Student: The target is large ribosomal subunit protein uL23: MRSPYDVLKKPVITERSMDLAQENKYTFVVEPKANKIEIKHAVEQLFNVKVLDVHTMNVKGKPKRMGKYAGRTADKKKAIVTLKEGDKIEIFEGV

The starting minibinder is: SSYERMLRKTKRRIRIAEKMLKKAIRERDMEAIRRNEFQLDFLEILAEFLERKIREEEERRKQHQ

Predicted starting complex, target first:
């Protein structure tokens, strides 16, 4: 099983994702090749929580300028995980 | 504001994680290095978001004074 640090890349922290955190749902950028089972296990292992559901979505890379050359950012995969009631991810806590 | 309280807590957590990372590097504890680098990346992203929200609150107060 690959390292959870290879599966979870970074949090998505926006007004919407912070609102979802109040509903015990947390949003991450994940390895594009990771499946829902790997994502569930990575979150559970890193944060000592129980994940009830994983919803994934693919996000297309955006055009970017690199001097006089055009390019694209890499495609992203995001995951929204729903935790068992009573479990929380402290990084997203507003306390 | 609540964002200011969250930012103070986040900055405190950053200082702790930085100390733990320095300790992990001195001890060559590779798992602790990975763990603390991951934690720092998360906290820095959160701090940037909170700083932006605080600036937005300040602009709104100036417009409504």
């Amino acid at each position: 099983m690959r390292s959870p640090y290879d599966v979870l890349k970074k949090p998505v922290i926006t007004e919407r994702s912070m609102d979802l955190a109040q509903e015990n749902k947390y949003t991450f950028v994940v390895e594009p090749k990771a499946n829902k089972i790997e994502i569930k296990h990575a979150v559970e292992q890193l944060f000592n929580v129980k994940v009830l559901d994983v919803h994934t979505m693919n996000v297309k890379g955006k055009p970017k300028r690199m001097g006089k050359y055009a390019g694209r950012t890499a495609d992203k995969k995001k995951a929204i995980v729903t935790l068992k009631e009573g479990d929380k991810i402290e990084i997203f806590e507003g306390v | 504001s609540s964002y200011e309280r969250m930012l103070r807590k986040t900055k405190r957590r950053i200082r702790i994680a930085e100390k733990m990372l320095k300790k992990a590097i001195r001890e060559r504890d590779m798992e602790a290095i990975r763990r603390n680098e991951f934690q720092l990346d998360f906290l820095e992203i959160l701090a940037e978001f909170l700083e932006r929200k605080i600036r937005e609150e300040e602009e709104r107060r100036k417009q409504h004074q």

Tutor: Every structure and outcome here is a computed prediction rather than a measurement.

Student: Binder K9 grazes target V95, R34 contacts target Y5 and D6, F38 rests on target Y5, L8 and L46, and E56 sits near the target's like-charged E15. Does K9Y+R34F+F38M+E56N leave affinity intact?

Tutor: No, predicted affinity drops sharply, and no reliable binding mode emerges. Losing the salt bridge to D6 and the ring of F38 may outweigh any relief of charge repulsion.

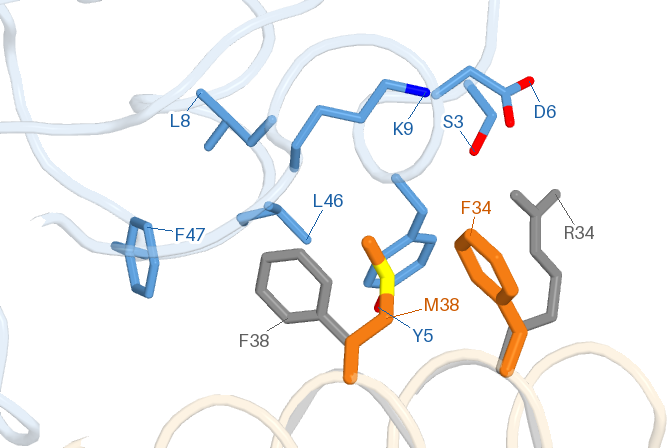
F38M and R34F overlaid on the earlier pose near target Y5, D6 and L8, with old side chains gray, new ones orange and target residues blue. Throughout, dashed lines are the polar contacts of just the one model drawn; the text goes by what most predictions agree on, which may be fewer bonds.

Student: Binder R13 hydrogen-bonds to the target's E90 backbone, F42 touches target K10, P11, F28 and I91, and binder L46 meets target I13 and I91. Does R13K+F42M+L46F leave binding unchanged?

Tutor: No, predicted binding goes up, making this the working design. K13 only brushes E90, M42 contacts target P11, F47 and I91, and F46 covers target I13 and M18. Flexible methionine and a relocated ring may fit this nonpolar surface better, though no mutation is isolated.

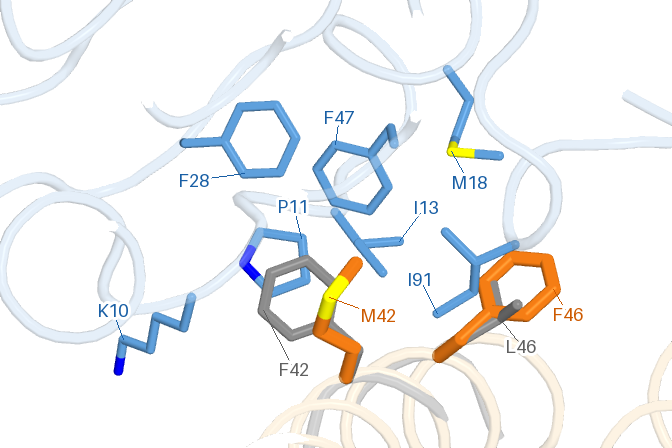
F42M and L46F beside target P11, I13, M18 and I91.

Student: Binder R35 skims target Y5, and Q39 has no lasting contact. If R35Y+Q39M were made, would binding suffer?

Tutor: No, it is predicted to improve, and both are kept. Y35 makes a backbone hydrogen bond with Y5, while M39 reaches target F47 and I91, plausibly extending the hydrophobic interface.

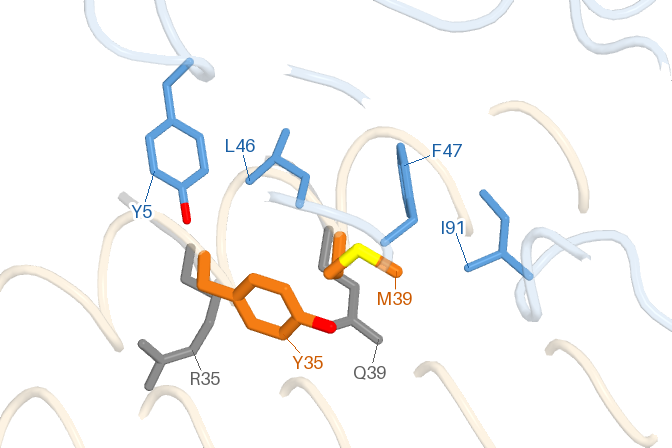
R35Y and Q39M with target Y5, L46, F47 and I91.

Student: Is A17I+K19R+N36W+I54V, at positions without steady target contact, likely to strengthen binding?

Tutor: Yes, the prediction improves, so all four carry forward. The new residues don't engage the target either, leaving the gain unexplained by contacts.

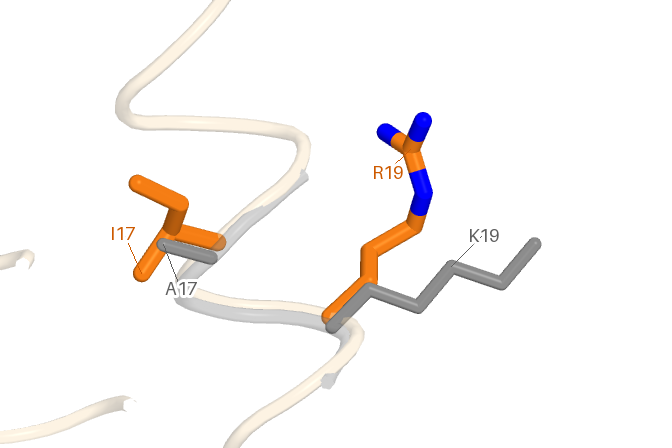
A17I and K19R, with no target residue nearby.

Student: Binder K13 now bonds to the target's E90 backbone, and Y35 grazes target Y5 and L46. I45 touches target K10 and P11, and F46 target I13, M18 and F92. How does K13R+Y35S+I45M+F46V stack up against the working design?

Tutor: Far behind in predicted binding. R13 adds a salt bridge to target E93 and M45 keeps both partners, but V46 retains only I13. Valine may be too short there.

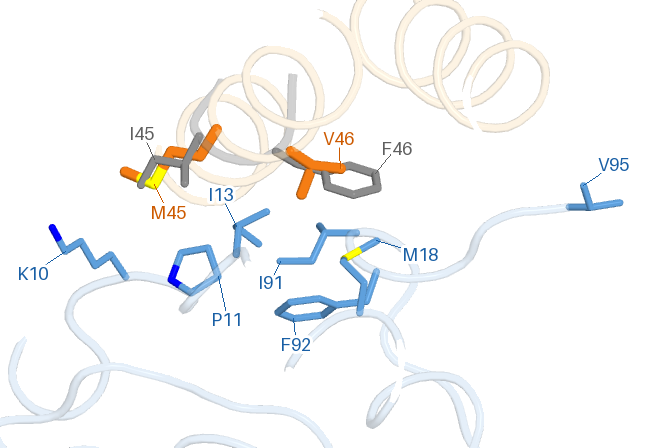
F46V and I45M near target K10, P11, I13 and M18.

Student: Binder E31 brushes target Y5, M42 touches target P11, I91 and F92, and F49 spans target I13, T14, E15 and M18, alongside F46. Does E31Y+M42V+F46I+F49W leave affinity intact?

Tutor: No, computed affinity drops. V42 and W49 keep their partners, but Y31 has none, I46 misses M18, and binder I45 loses target K10. The branched replacements may fit less snugly.

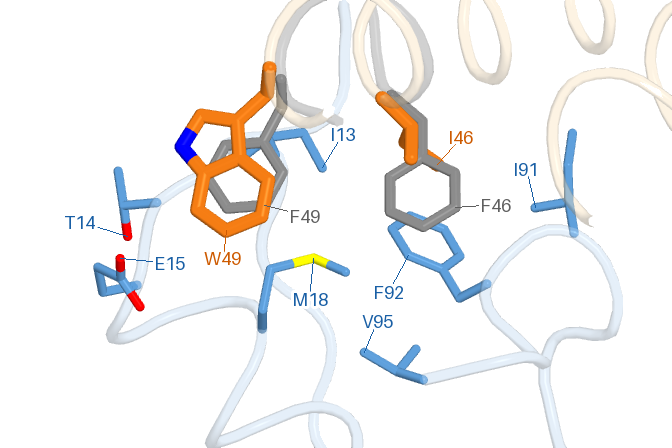
F49W and F46I beside target I13, E15 and M18.

Student: Binder M6 lies against target G94, with K13, F46 and F49 placed as before. Does M6A+K13H+F46I+F49L leave binding unchanged?

Tutor: No, modelled binding goes down. H13 lacks the backbone bond, L49 reaches only target I13, and salt bridges to target D6 and E15 disappear. That apparently outweighs new contacts, including those of I46 with target P11 and I91.

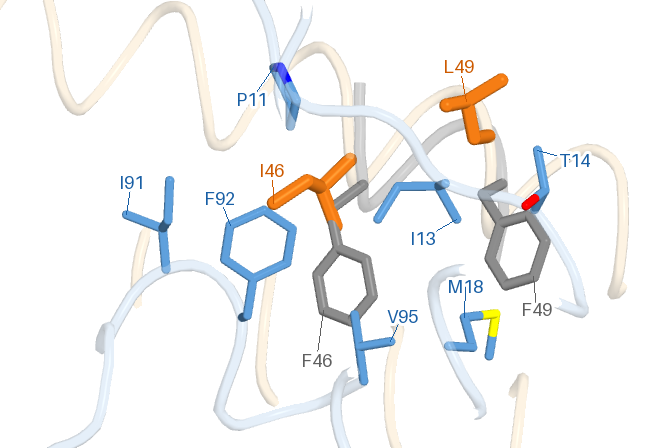
F46I and F49L near target P11, I13 and M18.

Student: Binder I17 and K62 lack steady contacts, E31 skims target Y5, and F46 meets target I13, M18 and F92. Would binding suffer with I17T+E31D+F46L+K62A?

Tutor: No, it is expected to hold steady, and the working design stays. Binder L46 keeps I13 and M18, suggesting that a ring isn't essential here.

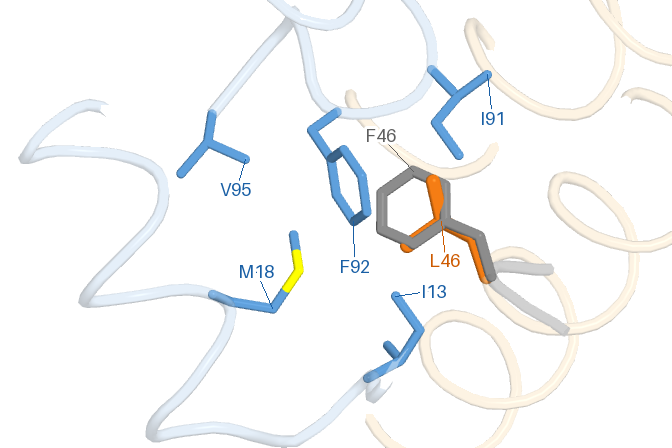
F46L with target I13, M18 and F92.

Student: Binder Y35 touches the target lightly, while I45, F46 and F49 cover the patch around target P11, I13 and M18. Is Y35A+I45E+F46A+F49M likely to strengthen binding?

Tutor: No, it is predicted to weaken it greatly, with no dependable placement of the binder. Removing bulk and putting a charge against nonpolar surface probably both hurt.

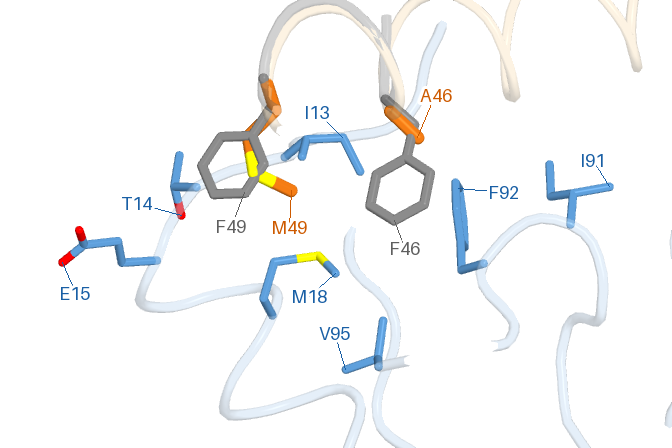
F46A and F49M overlaid on the earlier pose near target I13 and M18.

Student: Binder K13 and R34 make polar links to target E90 and D6, while I45 and F49 cover target P11 and I13. How does K13A+R34A+I45L+F49W compare with the working design?

Tutor: Its predicted binding is far behind, and its position is uncertain. Alanine's methyl group can supply neither polar link, which may contribute.

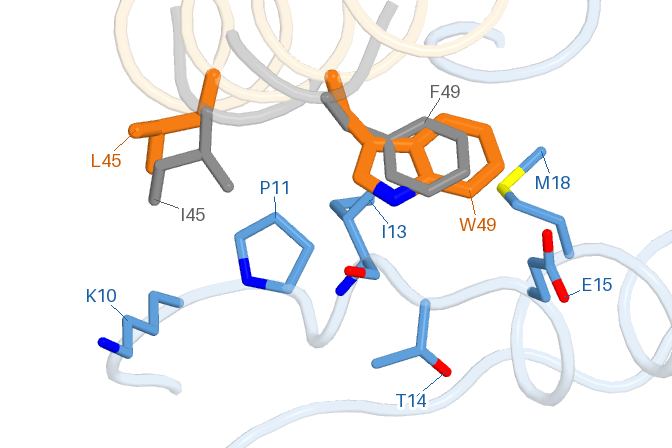
F49W and I45L near target K10, P11, I13 and E15.

Student: Binder E18, E59 and Q63 have no stable target partners. Does E18R+E59A+Q63L leave affinity intact?

Tutor: Yes, predicted affinity is about the same, presumably because the replacements also stay off the interface. They aren't kept.

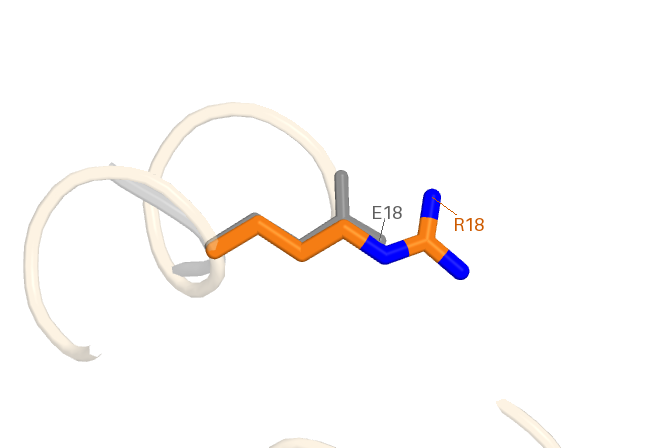
E18R, with no target residue close enough to draw.

Student: Binder R12 and I16 lack steady contacts, M39 rests on target L46 and F47, and F46 on target I13, M18 and F92. Does R12M+I16Y+M39R+F46L leave binding unchanged?

Tutor: No, computed binding falls steeply. R39 trades hydrophobic packing for a salt bridge to target E90, and binder L46 misses F92. Since an earlier mutant tolerates F46L, M39R is the likelier cause.

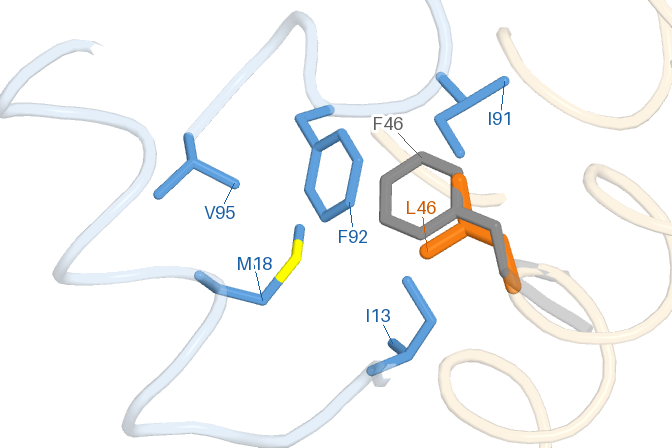
F46L beside target I13, M18 and F92.

Student: Binder R34 lies on target Y5 and pairs with D6, while F49 covers target I13, T14, E15 and M18. If R34L+F49Y were made, would binding suffer?

Tutor: Yes, predicted binding would suffer. L34 keeps Y5 and Y49 hydrogen-bonds to E15, but the D6 salt bridge is gone. The new bond may not repay that loss.

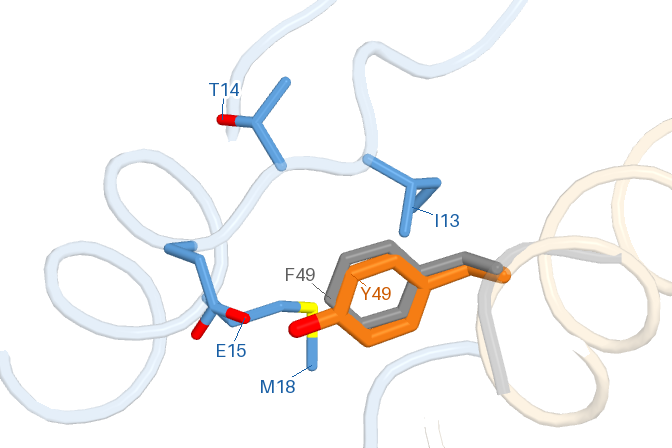
F49Y with target I13, T14, E15 and M18.

Student: Binder K9 and I16 have no lasting contacts, E31 grazes target Y5, and L43 sits against target I91. Is K9V+I16F+E31D+L43A likely to strengthen binding?

Tutor: Yes, that is the prediction, and this becomes the working design. V9 settles against target V95, F16 stays off the interface, and D31 still grazes Y5. The new nonpolar contact may help, even though A43 scarcely reaches I91 and binder I45 loses target K10.

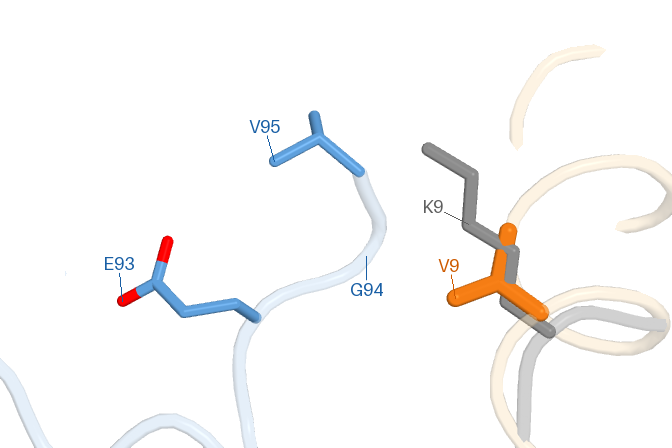
K9V beside target E93, G94 and V95.

Student: With V9 and F16 so placed, binder M39 touches target L46, F47 and I91, and F46 keeps its partners. How does V9M+F16Y+M39R+F46Y stack up?

Tutor: Far behind the working design in modelled binding. M9 loses target V95, R39 merely brushes I91, and Y46 misses target F92. Added charge and polarity probably suit these hydrophobic sites poorly.

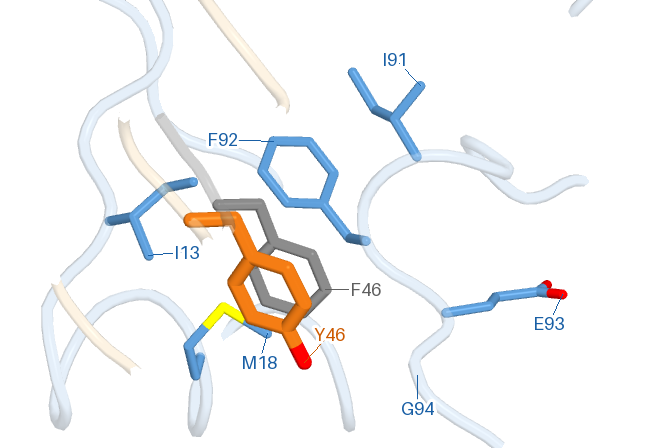
F46Y near target I13, M18 and F92.

Student: Binder V9 and M39 have those same nonpolar partners, while I17 and K22 have none. Does V9M+I17T+K22R+M39R leave affinity intact?

Tutor: No, predicted affinity drops heavily. M9 shifts to target G94, R39 pairs with target E90, and binder F49 and K53 lose packing against target E15. All three mutants carrying M39R fare badly, suggesting that arginine cannot replace methionine's hydrophobic contacts.

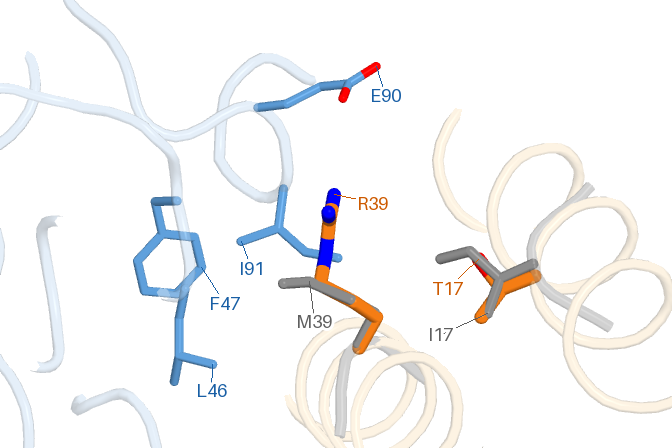
M39R and I17T, with target L46, F47, E90 and I91.

Student: Binder R34 pairs with target D6, F38 and M39 share target L46 and F47, and F49 covers target I13 and its neighbors. Does R34L+F38V+M39F+F49V leave binding unchanged?

Tutor: No, predicted binding goes far down, without a trustworthy pose. Shrinking two rings to valine likely leaves gaps, on top of removing the charge that pairs with D6.

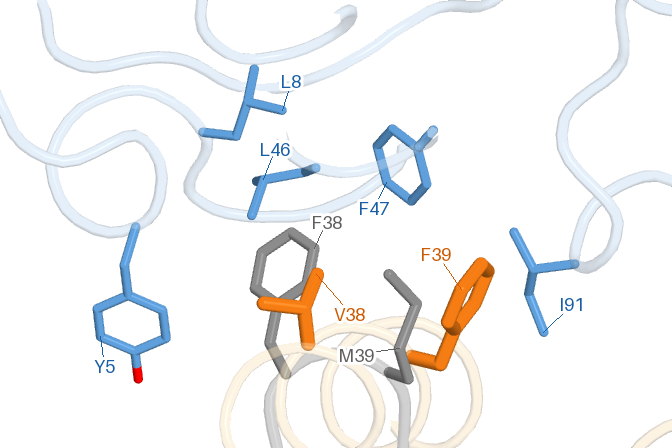
F38V and M39F near target Y5, L8, L46 and F47.

Student: Binder K13 bonds to the target backbone at E90 and E93, and F38 nestles among target Y5, L8, L46 and F47, with R34 and F46 as before. Would binding suffer with K13A+R34A+F38Y+F46Y?

Tutor: Yes, it is predicted to suffer severely, and no convincing complex forms. Removing two polar anchors while adding hydroxyls at largely nonpolar sites could explain it.

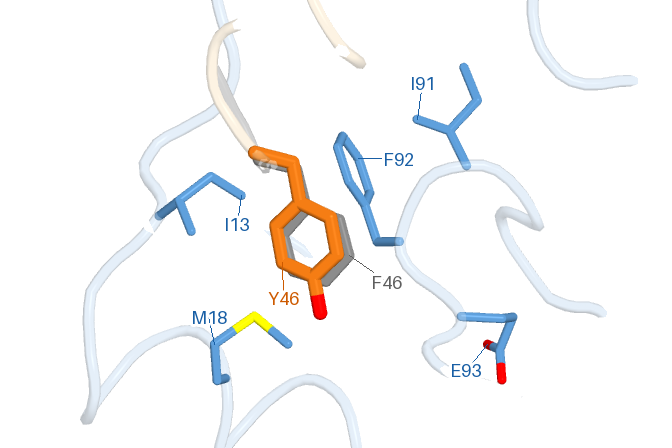
F46Y overlaid on the earlier pose near target I13, M18 and F92.

Student: Which design comes out best overall?

Tutor: The one combining R13K+F42M+L46F, R35Y+Q39M, A17I+K19R+N36W+I54V and K9V+I16F+E31D+L43A. Its interface is confidently modelled, and its predicted binding is far better than at the start.

Its sequence is: SSYERMLRVTKRKIRFIERMLKKAIRERDMDAIRYWEFMLDMAEIFAEFLERKVREEEERRKQHQ

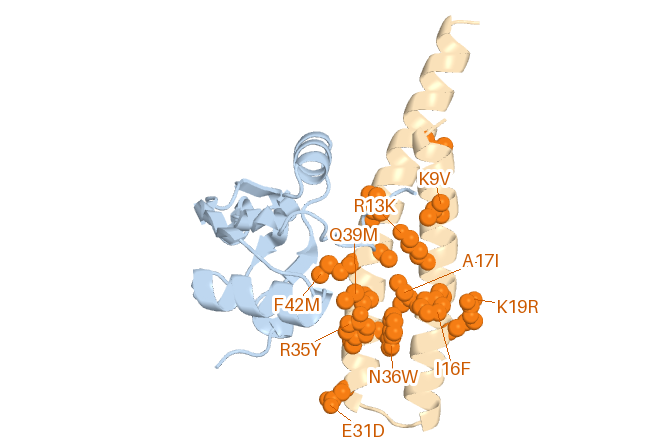
The final complex, with the target pale blue, the binder pale orange and side chains that differ from the start as orange spheres.

Student: What does this target want from a binder?

Tutor: The predictions favor a hydrophobic stripe along the binder's second helix. F38 and M39 cover target L46 and F47, M42 and I45 meet target P11, and F46 and F49 cover target I13 and M18. Leucine also appears acceptable at binder position 46.

Around that stripe, they favor positive side chains: R34 for target D6, K53 for target E15, and K13 for the target backbone at E90 and E93. On the first helix, nonpolar M6 and V9 meet target G94 and V95.

They disfavor replacing binder R34, adding charge at 39 or 45, and putting small side chains at 38, 46 or 49. Because the mutations come in groups, each preference is an inference, but a new salt bridge seems a poor trade for lost hydrophobic packing.